Interviewer: This site mixes greasy patches with acidic side chains along a mostly helical surface, so a binder has to cover the former without leaving the latter buried and unpartnered. The target is a DUF3806 domain-containing protein from Gammaproteobacteria, and the binder is a nanobody.

The target sequence: MSVSGSELKQLMIDTAADASAYAAEEFAATLDQSVESLETVDQLILQAREKYGQDIHNSEIIFTLCNMFGAYVGEIFRNQYGGTWVYDASDNQAPSVFLQKGEYTFAFAGIIYQRLINDQTLSVRRYYEEAVTNAVPKQ

The starting nanobody: QVQLVESGGALVQPGGSLRLSCAASGFIPSIFSMRWYRQAPGKEREWVAGMLYFIGFTSYEDSVKGRFTISRDDARNTVYLQMNSLKPEDTAVYYCNVWDQGIYWGQGTQVTVSS

Predicted structure:
């Protein structure tokens, strides 16, 4: 691995902070790392679609928005329930970052992509709550 | 495989300026973010500045706002940190980080601000 676990954790924290700064500066919206703010993320995805218009289909813009907001969602999960960020570069052509909690892995960037591009009725907050239900024992 | 090499660190007087460079040896087709970090002796590495490249968003740690500017020159495949109004507390080894699909770090360049 070319990236240590502590380096990756720092990068994900910093990327989540970028999402908060971007929301405040570009949309006057507050992302305070609460679960409630995931409704704001749902709205910010729609606002980003409006801001970029047809450019929303640019792969670099998609990649940026998905990883930025994905890191934000993942940090909420990690702060509430734990888990470990993992960088898998075993295939140099397709490196990936995901949050691992027990036997479950979460690529939160994926739900950002789905709402951003494929289905604007999909809720990031609802997906987060399902992830919690599946990965975190009750009681 | 991308390799990053920082340069431009030097000894400089308080109030002076430096421009740090981070040269990439491979192609970087789709940059998500570019960031500068620094580490003073006996301290943890801390974030200084970042850029979300394709949406043009830059951000800075509070103590460097207005003094430091992160940028990129695509023609030279190089990331820069322009540091103005340098203070002794800016003394550190400075590291660049580039995240495209993979995550890459440079080896660092020493900045020393003292009379």
């Amino acid at each position: 691995m070319s990236v240590s676990g502590s380096e990756l954790k720092q990068l994900m924290i910093d990327t989540a902070a970028d999402a908060s700064a971007y929301a405040a500066e570009e949309f006057a919206a507050t992302l305070d790392q609460s679960v409630e703010s995931l409704e704001t993320v749902d709205q910010l995805i729609l606002q980003a679609r409006e801001k970029y218009g047809q450019d929303i289909h640019n792969s670099e813009i998609i990649f940026t928005l998905c990883n930025m907001f994905g890191a934000y969602v993942g940090e909420i999960f990690r702060n509430q329930y734990g888990g470990t960020w993992v960088y898998d570069a075993s295939d140099n052509q397709a490196p990936s970052v995901f949050l691992q909690k027990g036997e479950y892995t979460f690529a939160f960037a994926g739900i950002i992509y789905q709402r951003l591009i494929n289905d604007q009725t999909l809720s990031v907050r609802r997906y987060y709550e399902e992830a919690v239900t599946n990965a975190v024992p009750k009681q | 495989q991308v390799q990053l090499v920082e340069s431009g660190g030097a000894l400089v007087q308080p109030g002076g300026s430096l421009r740090l460079s981070c040269a990439a040896s491979g192609f970087i087709p789709s940059i998500f973010s570019m960031r500068w970090y620094r580490q003073a002796p006996g301290k943890e590495r801390e974030w200084v500045a970042g850029m979300l490249y394709f949406i043009g968003f830059t951000s800075y740690e509070d103590s460097v706002k207005g003094r430091f500017t992160i940028s990129r020159d695509d023609a030279r495949n190089t990331v820069y940190l322009q540091m103005n109004s340098l203070k002794p507390e800016d003394t550190a080894v400075y590291y660049c980080n580039v995240w495209d699909q993979g995550i890459y770090w440079g080896q660092g360049t020493q900045v020393t601000v003292s009379s």

How do they meet?

Designer: Both the structures and the binding changes come from a computational model, and neither is measured. Numbering runs sequentially along each chain, with no antibody scheme.

The binder's CDR1 sets Phe32 against target Thr15, Phe63 and their neighbours, while Arg35 reaches target Asp18. CDR2 lies along target Ala21, Tyr22, Glu60 and Thr64. CDR3 covers target Leu11, Tyr87 and Pro95, and the framework meets target Glu7 and Asp14. Each round is compared with the incumbent, the best design so far.

Interviewer: In which direction does S30F+F54Y push binding?

Designer: Downward, by prediction. In CDR1, binder Ser30 only grazes the target, whereas Phe30 rests on target Ser59, Glu60 and Phe63. In CDR2, Tyr54 keeps the old contact with target Glu60. Elsewhere, binder Arg45 loses its salt bridge to target Glu7, and Ile103 its backbone hydrogen bond to target Tyr87. The added bulk may unsettle distant contacts.

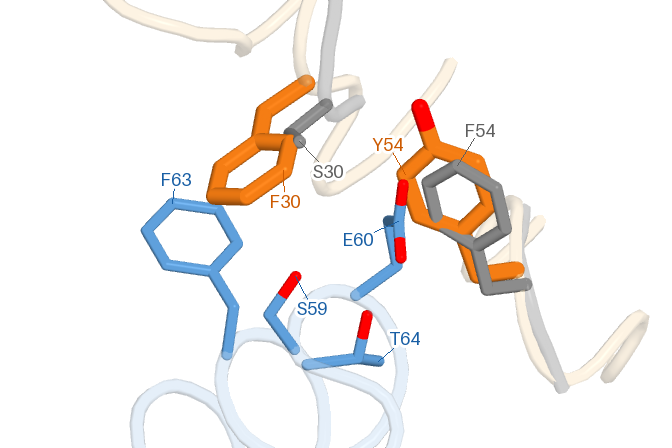
S30F+F54Y near target Ser59, Glu60 and Phe63, with old side chains gray, new ones orange and target residues blue. In every panel, a dashed line is a polar contact in that particular model; the text follows the consensus of the predictions, so the two can differ.

Interviewer: Suppose someone swaps in R35L+G102V+I103L. Would that be an upgrade?

Designer: No, a large predicted downgrade, with no reliable placement of the binder. Leucine cannot reproduce Arg35's salt bridge to target Asp18. In CDR3, the substitutions replace Gly102, which hardly meets the target, and Ile103, which nestles against target Val3, Leu11 and Tyr87. Any of them could be responsible.

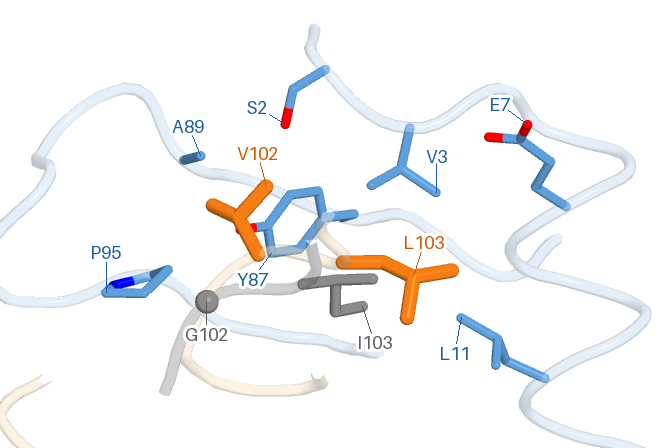
G102V and I103L overlaid on the earlier pose, near target Leu11, Tyr87 and Pro95.

Interviewer: Is the effect of R35N alone positive, negative or null?

Designer: Strongly negative in the model, which finds no convincing complex. Binder Arg35 hydrogen-bonds to target Thr15 and pairs with Asp18. Asparagine is polar but short and neutral, so it presumably cannot reach or compensate that acid.

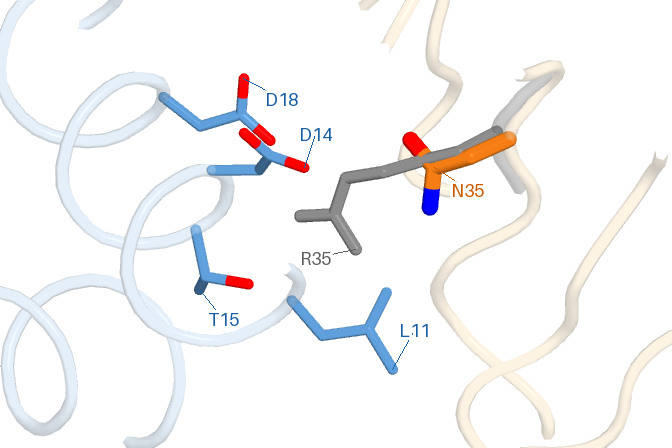
R35N overlaid on the earlier pose, near target Asp14, Thr15 and Asp18.

Interviewer: Explain what N97K+G102V does to binding.

Designer: It severely impairs predicted binding, leaving the pose uncertain. Binder Asn97, at the base of CDR3, sits against target Leu11, a poor neighbour for lysine's charge. Valine could also restrict the loop where glycine is flexible; the two effects can't be separated.

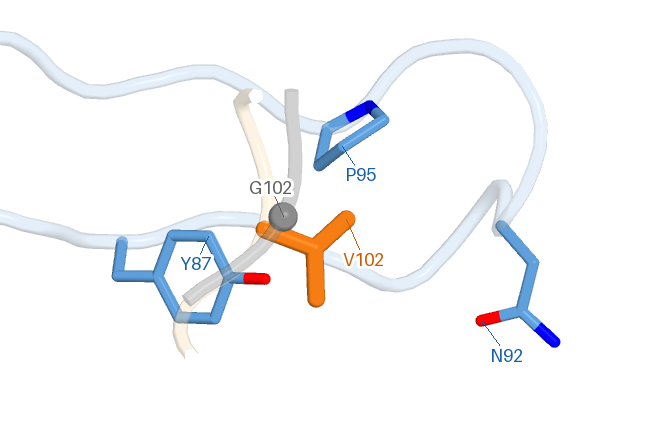
G102V overlaid on the earlier pose, near target Tyr87, Asn92 and Pro95.

Interviewer: What's the likely effect of S59K+I103Y?

Designer: Likely a large loss, again without a dependable pose. The binder's Ser59, in CDR2, hydrogen-bonds to target Asp18, and lysine seems chemically reasonable there. Tyrosine may be too big for Ile103's hydrophobic niche, though this pair doesn't isolate it.

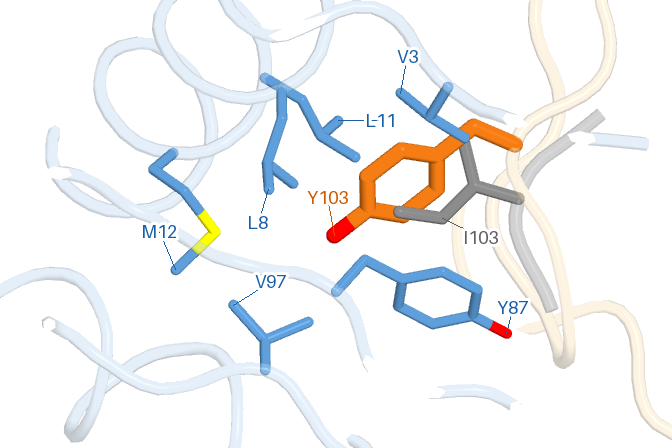
I103Y among target Val3, Leu8, Leu11 and Tyr87.

Interviewer: Which way does G102Y push binding?

Designer: Upward, the model says, making this the incumbent. Binder Gly102 only brushes target Tyr87 and Pro95, while the tyrosine lies against target Met1, Ala89 and Pro95. Its ring apparently covers surface that glycine leaves unused.

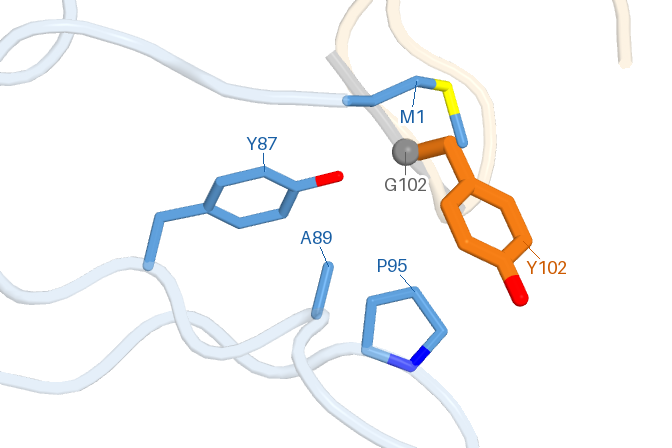
G102Y beside target Met1, Ala89 and Pro95.

Interviewer: Would I103Q be an upgrade?

Designer: No, a steep predicted downgrade, and the binder has no trustworthy pose. This puts a polar amide where isoleucine meets target Val3, Leu11 and Tyr87. With nothing else changed, it suggests that the niche needs a nonpolar occupant.

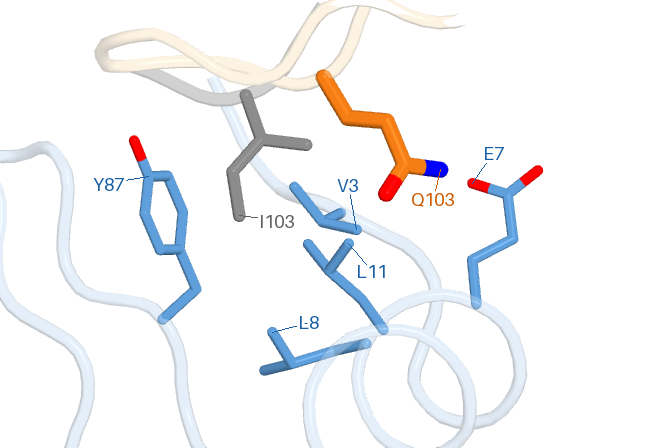
I103Q among target Val3, Leu11 and Tyr87.

Interviewer: Is L52E+Y102W positive, negative or null for affinity?

Designer: Negative, as computed. Binder Leu52, in CDR2, rests on target Asp18, Thr64 and Met68. Glutamate keeps the latter two but brings its charge close to Asp18, probably causing repulsion. Binder Trp102 retains target Ala89 and Pro95 but loses Met1, which may contribute.

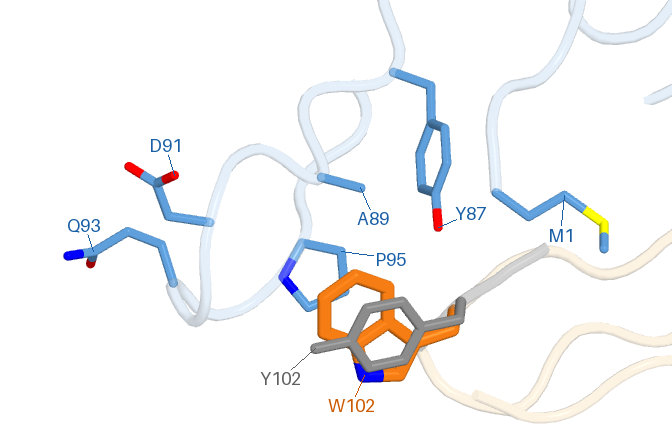
Y102W near target Met1, Ala89 and Pro95.

Interviewer: Explain what S30W does.

Designer: It impairs modelled binding. Tryptophan leans on target Glu60, which the binder's serine only skims, and no other contact is lost. The contacts don't explain this result, although a large ring beside a carboxylate may be a poor match.

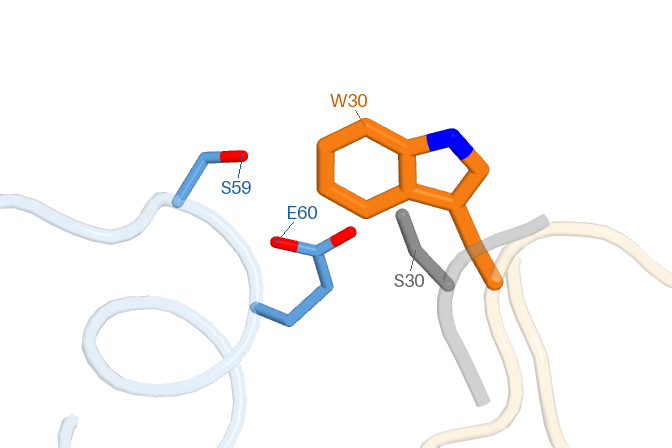
S30W beside target Ser59 and Glu60.

Interviewer: What should we expect from S59E+Y102F+Y104M?

Designer: Likely a loss in binding. Binder Glu59 gives up serine's hydrogen bond to target Asp18 and touches Ala21, close to the like charge of target Glu25. In CDR3, Phe102 trades target Met1 for Asn92, and Met104 drops tyrosine's contact with Met1. Repulsion and lost packing are both plausible causes.

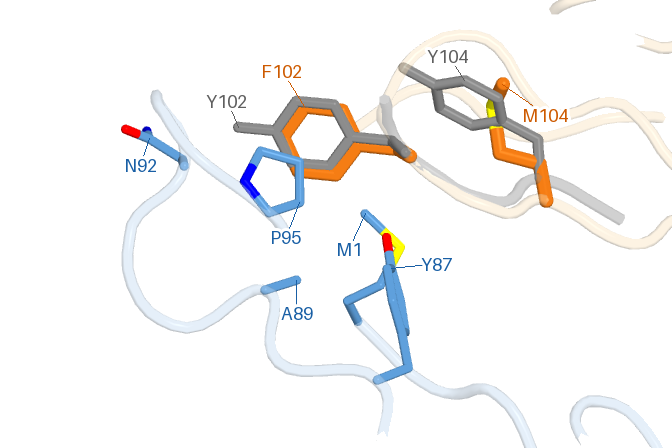
Y102F and Y104M near target Met1, Asn92 and Pro95.

Interviewer: In which direction does F57R+Y102V+I103L move binding?

Designer: Sharply downward in the prediction, with no credible docking. The binder loses the Phe57 ring, which spans target Ala21, Tyr22 and Glu25 from CDR2, and the Tyr102 ring over target Pro95. Position 103 also changes shape, so the blame can't be assigned.

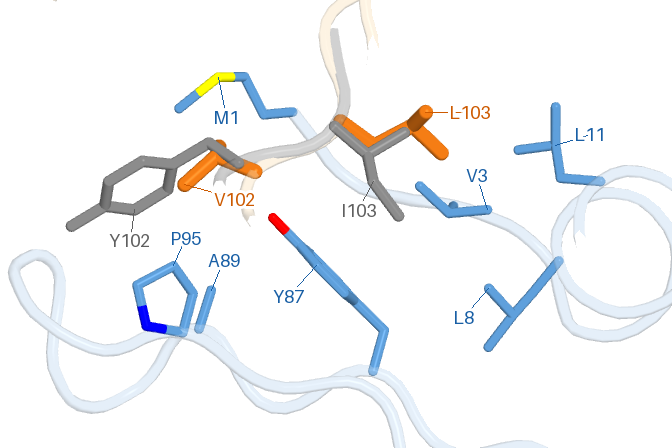
Y102V and I103L near target Leu11, Tyr87 and Pro95.

Interviewer: Suppose we take D100I+I103L. Is that an upgrade?

Designer: No, a major computed downgrade, and the pose is unresolved. Binder Asp100 scarcely reaches target Phe63, though it could help shape CDR3. Leucine is as greasy as Ile103 but branches differently. It recurs in designs that fare badly, yet always with other substitutions, so it remains only a suspect.

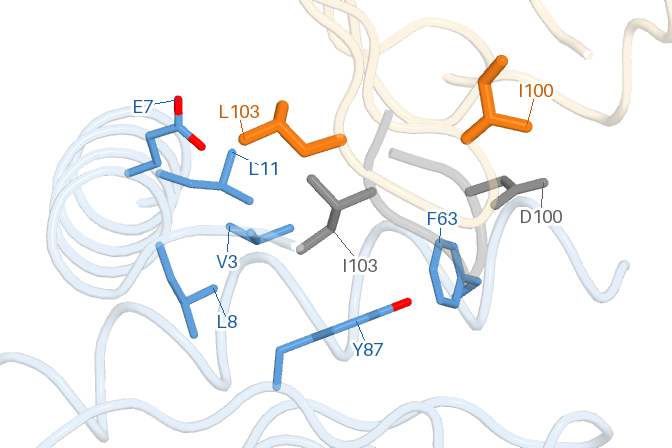
D100I and I103L near target Leu11, Phe63 and Tyr87.

Interviewer: Is the effect of I55V+S59R positive, negative or null?

Designer: Positive, by prediction, and the pair joins Tyr102 in the new incumbent. Binder Arg59 replaces serine's hydrogen bond to target Asp18 with a salt bridge, hydrogen-bonds to the backbone of target Asp14, and lies along Ala17 and Ala21. Also in CDR2, the smaller Val55 keeps target Tyr22 and Thr64 while releasing Tyr52 and Met68. Arginine's reach and charge are the tempting explanation, but neither substitution appears alone.

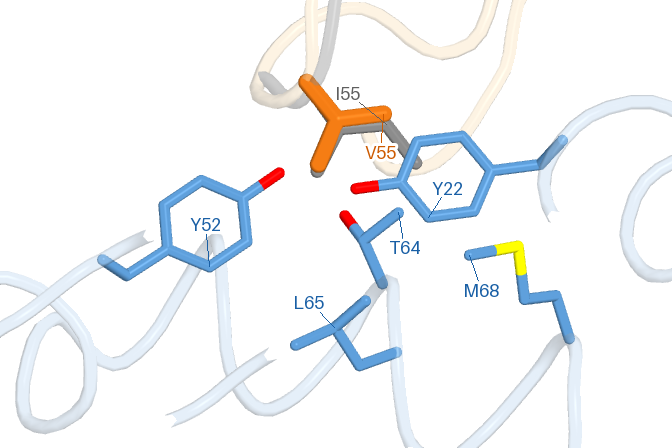
I55V near target Tyr22, Tyr52, Thr64 and Met68.

Interviewer: Explain what I103V does to binding.

Designer: It weakens predicted binding. Valine still touches target Leu11 and Tyr87, but loses Val3 and the backbone hydrogen bond to Tyr87. Being one carbon shorter, it seems to underfill the niche, so greasiness alone isn't enough.

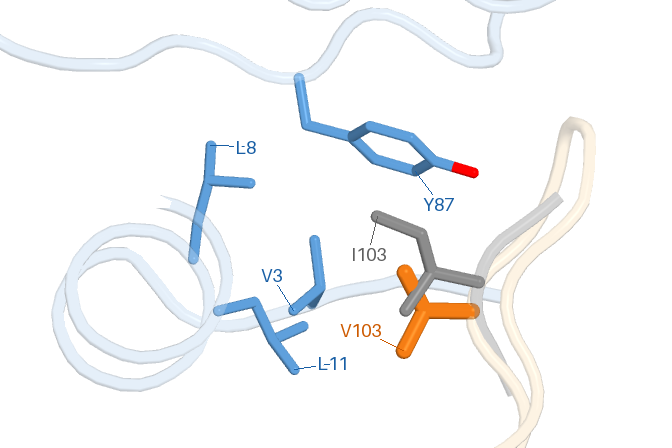
I103V among target Val3, Leu11 and Tyr87.

Interviewer: What's the likely effect of F57V+W99D?

Designer: Likely a heavy loss. Binder Val57 keeps only target Tyr22 from phenylalanine's footprint. In CDR3, Trp99 covers target Leu11, Met12 and Val97, whereas aspartate hardly reaches Leu11. Binder Phe32 sheds contacts too. Removing both rings probably uncovers hydrophobic surface, while adding acid to an already acidic site.

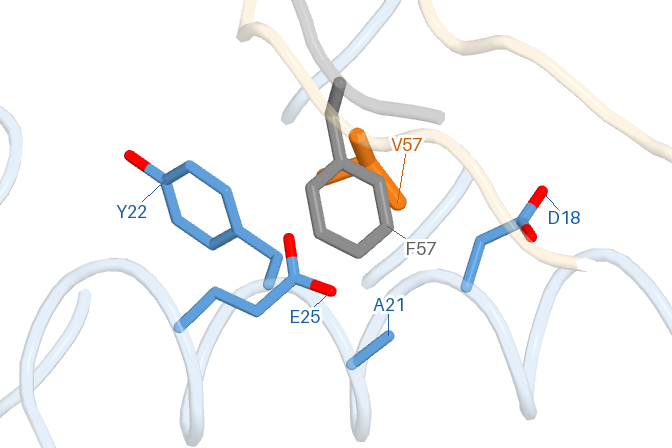
F57V beside target Ala21, Tyr22 and Glu25.

Interviewer: Where does F32W+F54S+Y102H push binding?

Designer: Upward in the model, so all three enter the incumbent. Binder Trp32 keeps phenylalanine's contacts with target Thr15, Phe63, Thr64 and Asn67, though not Met68. Ser54 adds a hydrogen bond to target Glu60, which phenylalanine can only lean on. His102 leaves target Ala89 but stays on Pro95 and hydrogen-bonds to Asn92, including its backbone. The binder's Ser30 also gains a hydrogen bond to the target's Ser59. Better polar pairing may explain the gain, which belongs to the set.

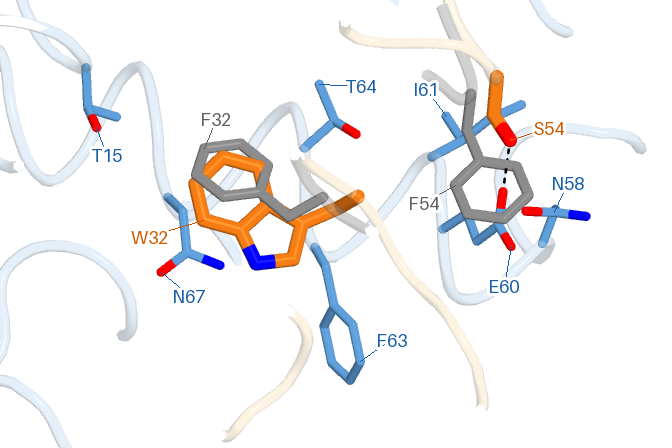
F32W and F54S near target Thr15, Glu60, Phe63 and Asn67.

Interviewer: Would swapping in R35Y+L52Q+H102M be an upgrade?

Designer: No, a predicted downgrade. Binder Tyr35 and Gln52 each hydrogen-bond to target Asp18, but Arg35's salt bridge and its bond to target Thr15 are gone. Met102 rests on target Ala89, Asn92 and Pro95 without histidine's hydrogen bonds. Unlike asparagine earlier, tyrosine reaches the acid in a settled pose, though neutral donors may not fully replace a charge.

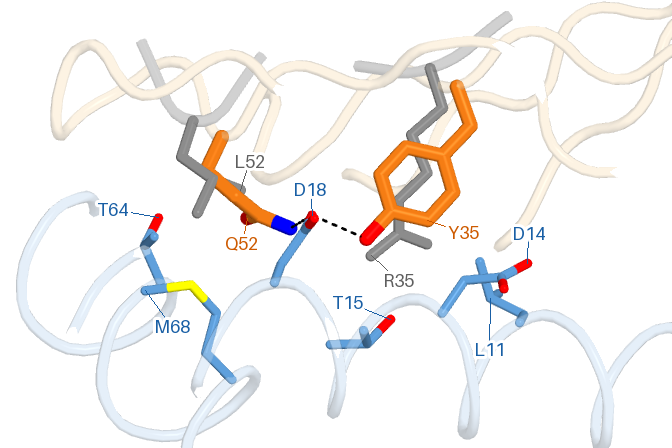
R35Y and L52Q near target Asp14, Thr15, Asp18 and Thr64.

Interviewer: Is R59K+I103Y positive, negative or null for affinity?

Designer: Strongly negative, as modelled, and the binder shifts position. Lys59 touches only target Ala21, losing arginine's links to Asp14 and Asp18. Tyr103 lies against target Glu7 and Leu11, abandoning Val3 and Tyr87. Keeping the charge at 59 evidently doesn't guarantee the salt bridge, although the bulky tyrosine may be what displaces it.

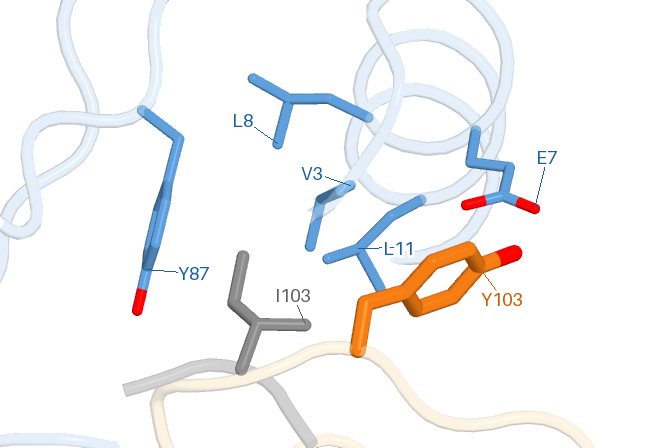
I103Y near target Val3, Glu7, Leu11 and Tyr87.

Interviewer: Which design comes out best overall?

Designer: The one carrying F32W+F54S+I55V+S59R+G102H. It is predicted to bind far better than the start, with a confidently modelled interface.

Its sequence: QVQLVESGGALVQPGGSLRLSCAASGFIPSIWSMRWYRQAPGKEREWVAGMLYSVGFTRYEDSVKGRFTISRDDARNTVYLQMNSLKPEDTAVYYCNVWDQHIYWGQGTQVTVSS

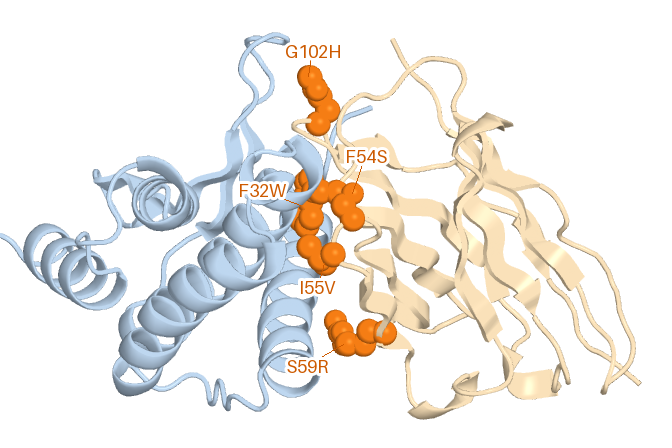
The whole final complex, with the target pale blue, the binder pale orange and the side chains that differ from the start as orange spheres.

Interviewer: So what does this target want from a binder?

Designer: The predictions favor arginines at binder positions 35 and 59, both paired with target Asp18, and isoleucine at 103, fitted against target Val3, Leu11 and Tyr87. Single substitutions support Arg35 and Ile103 directly.

They favor a ring at 102 over target Pro95: tyrosine improves on glycine, and the best design uses histidine, which also bonds to Asn92. That design keeps aromatics at 32, 57 and 99 over the hydrophobic patches, modest nonpolar side chains at 52 and 55, and serines at 30 and 54 by target Ser59 and Glu60. Framework Tyr37 and Arg45 still partner target Asp14 and Glu7.

The model disfavors big rings at 30, a short neutral residue at 35, and a smaller or polar one at 103. On weaker evidence, from combined substitutions, it also argues against acids at 52, 59 or 99, lysine at 59 or 97, valine at 102, and leucine or tyrosine at 103.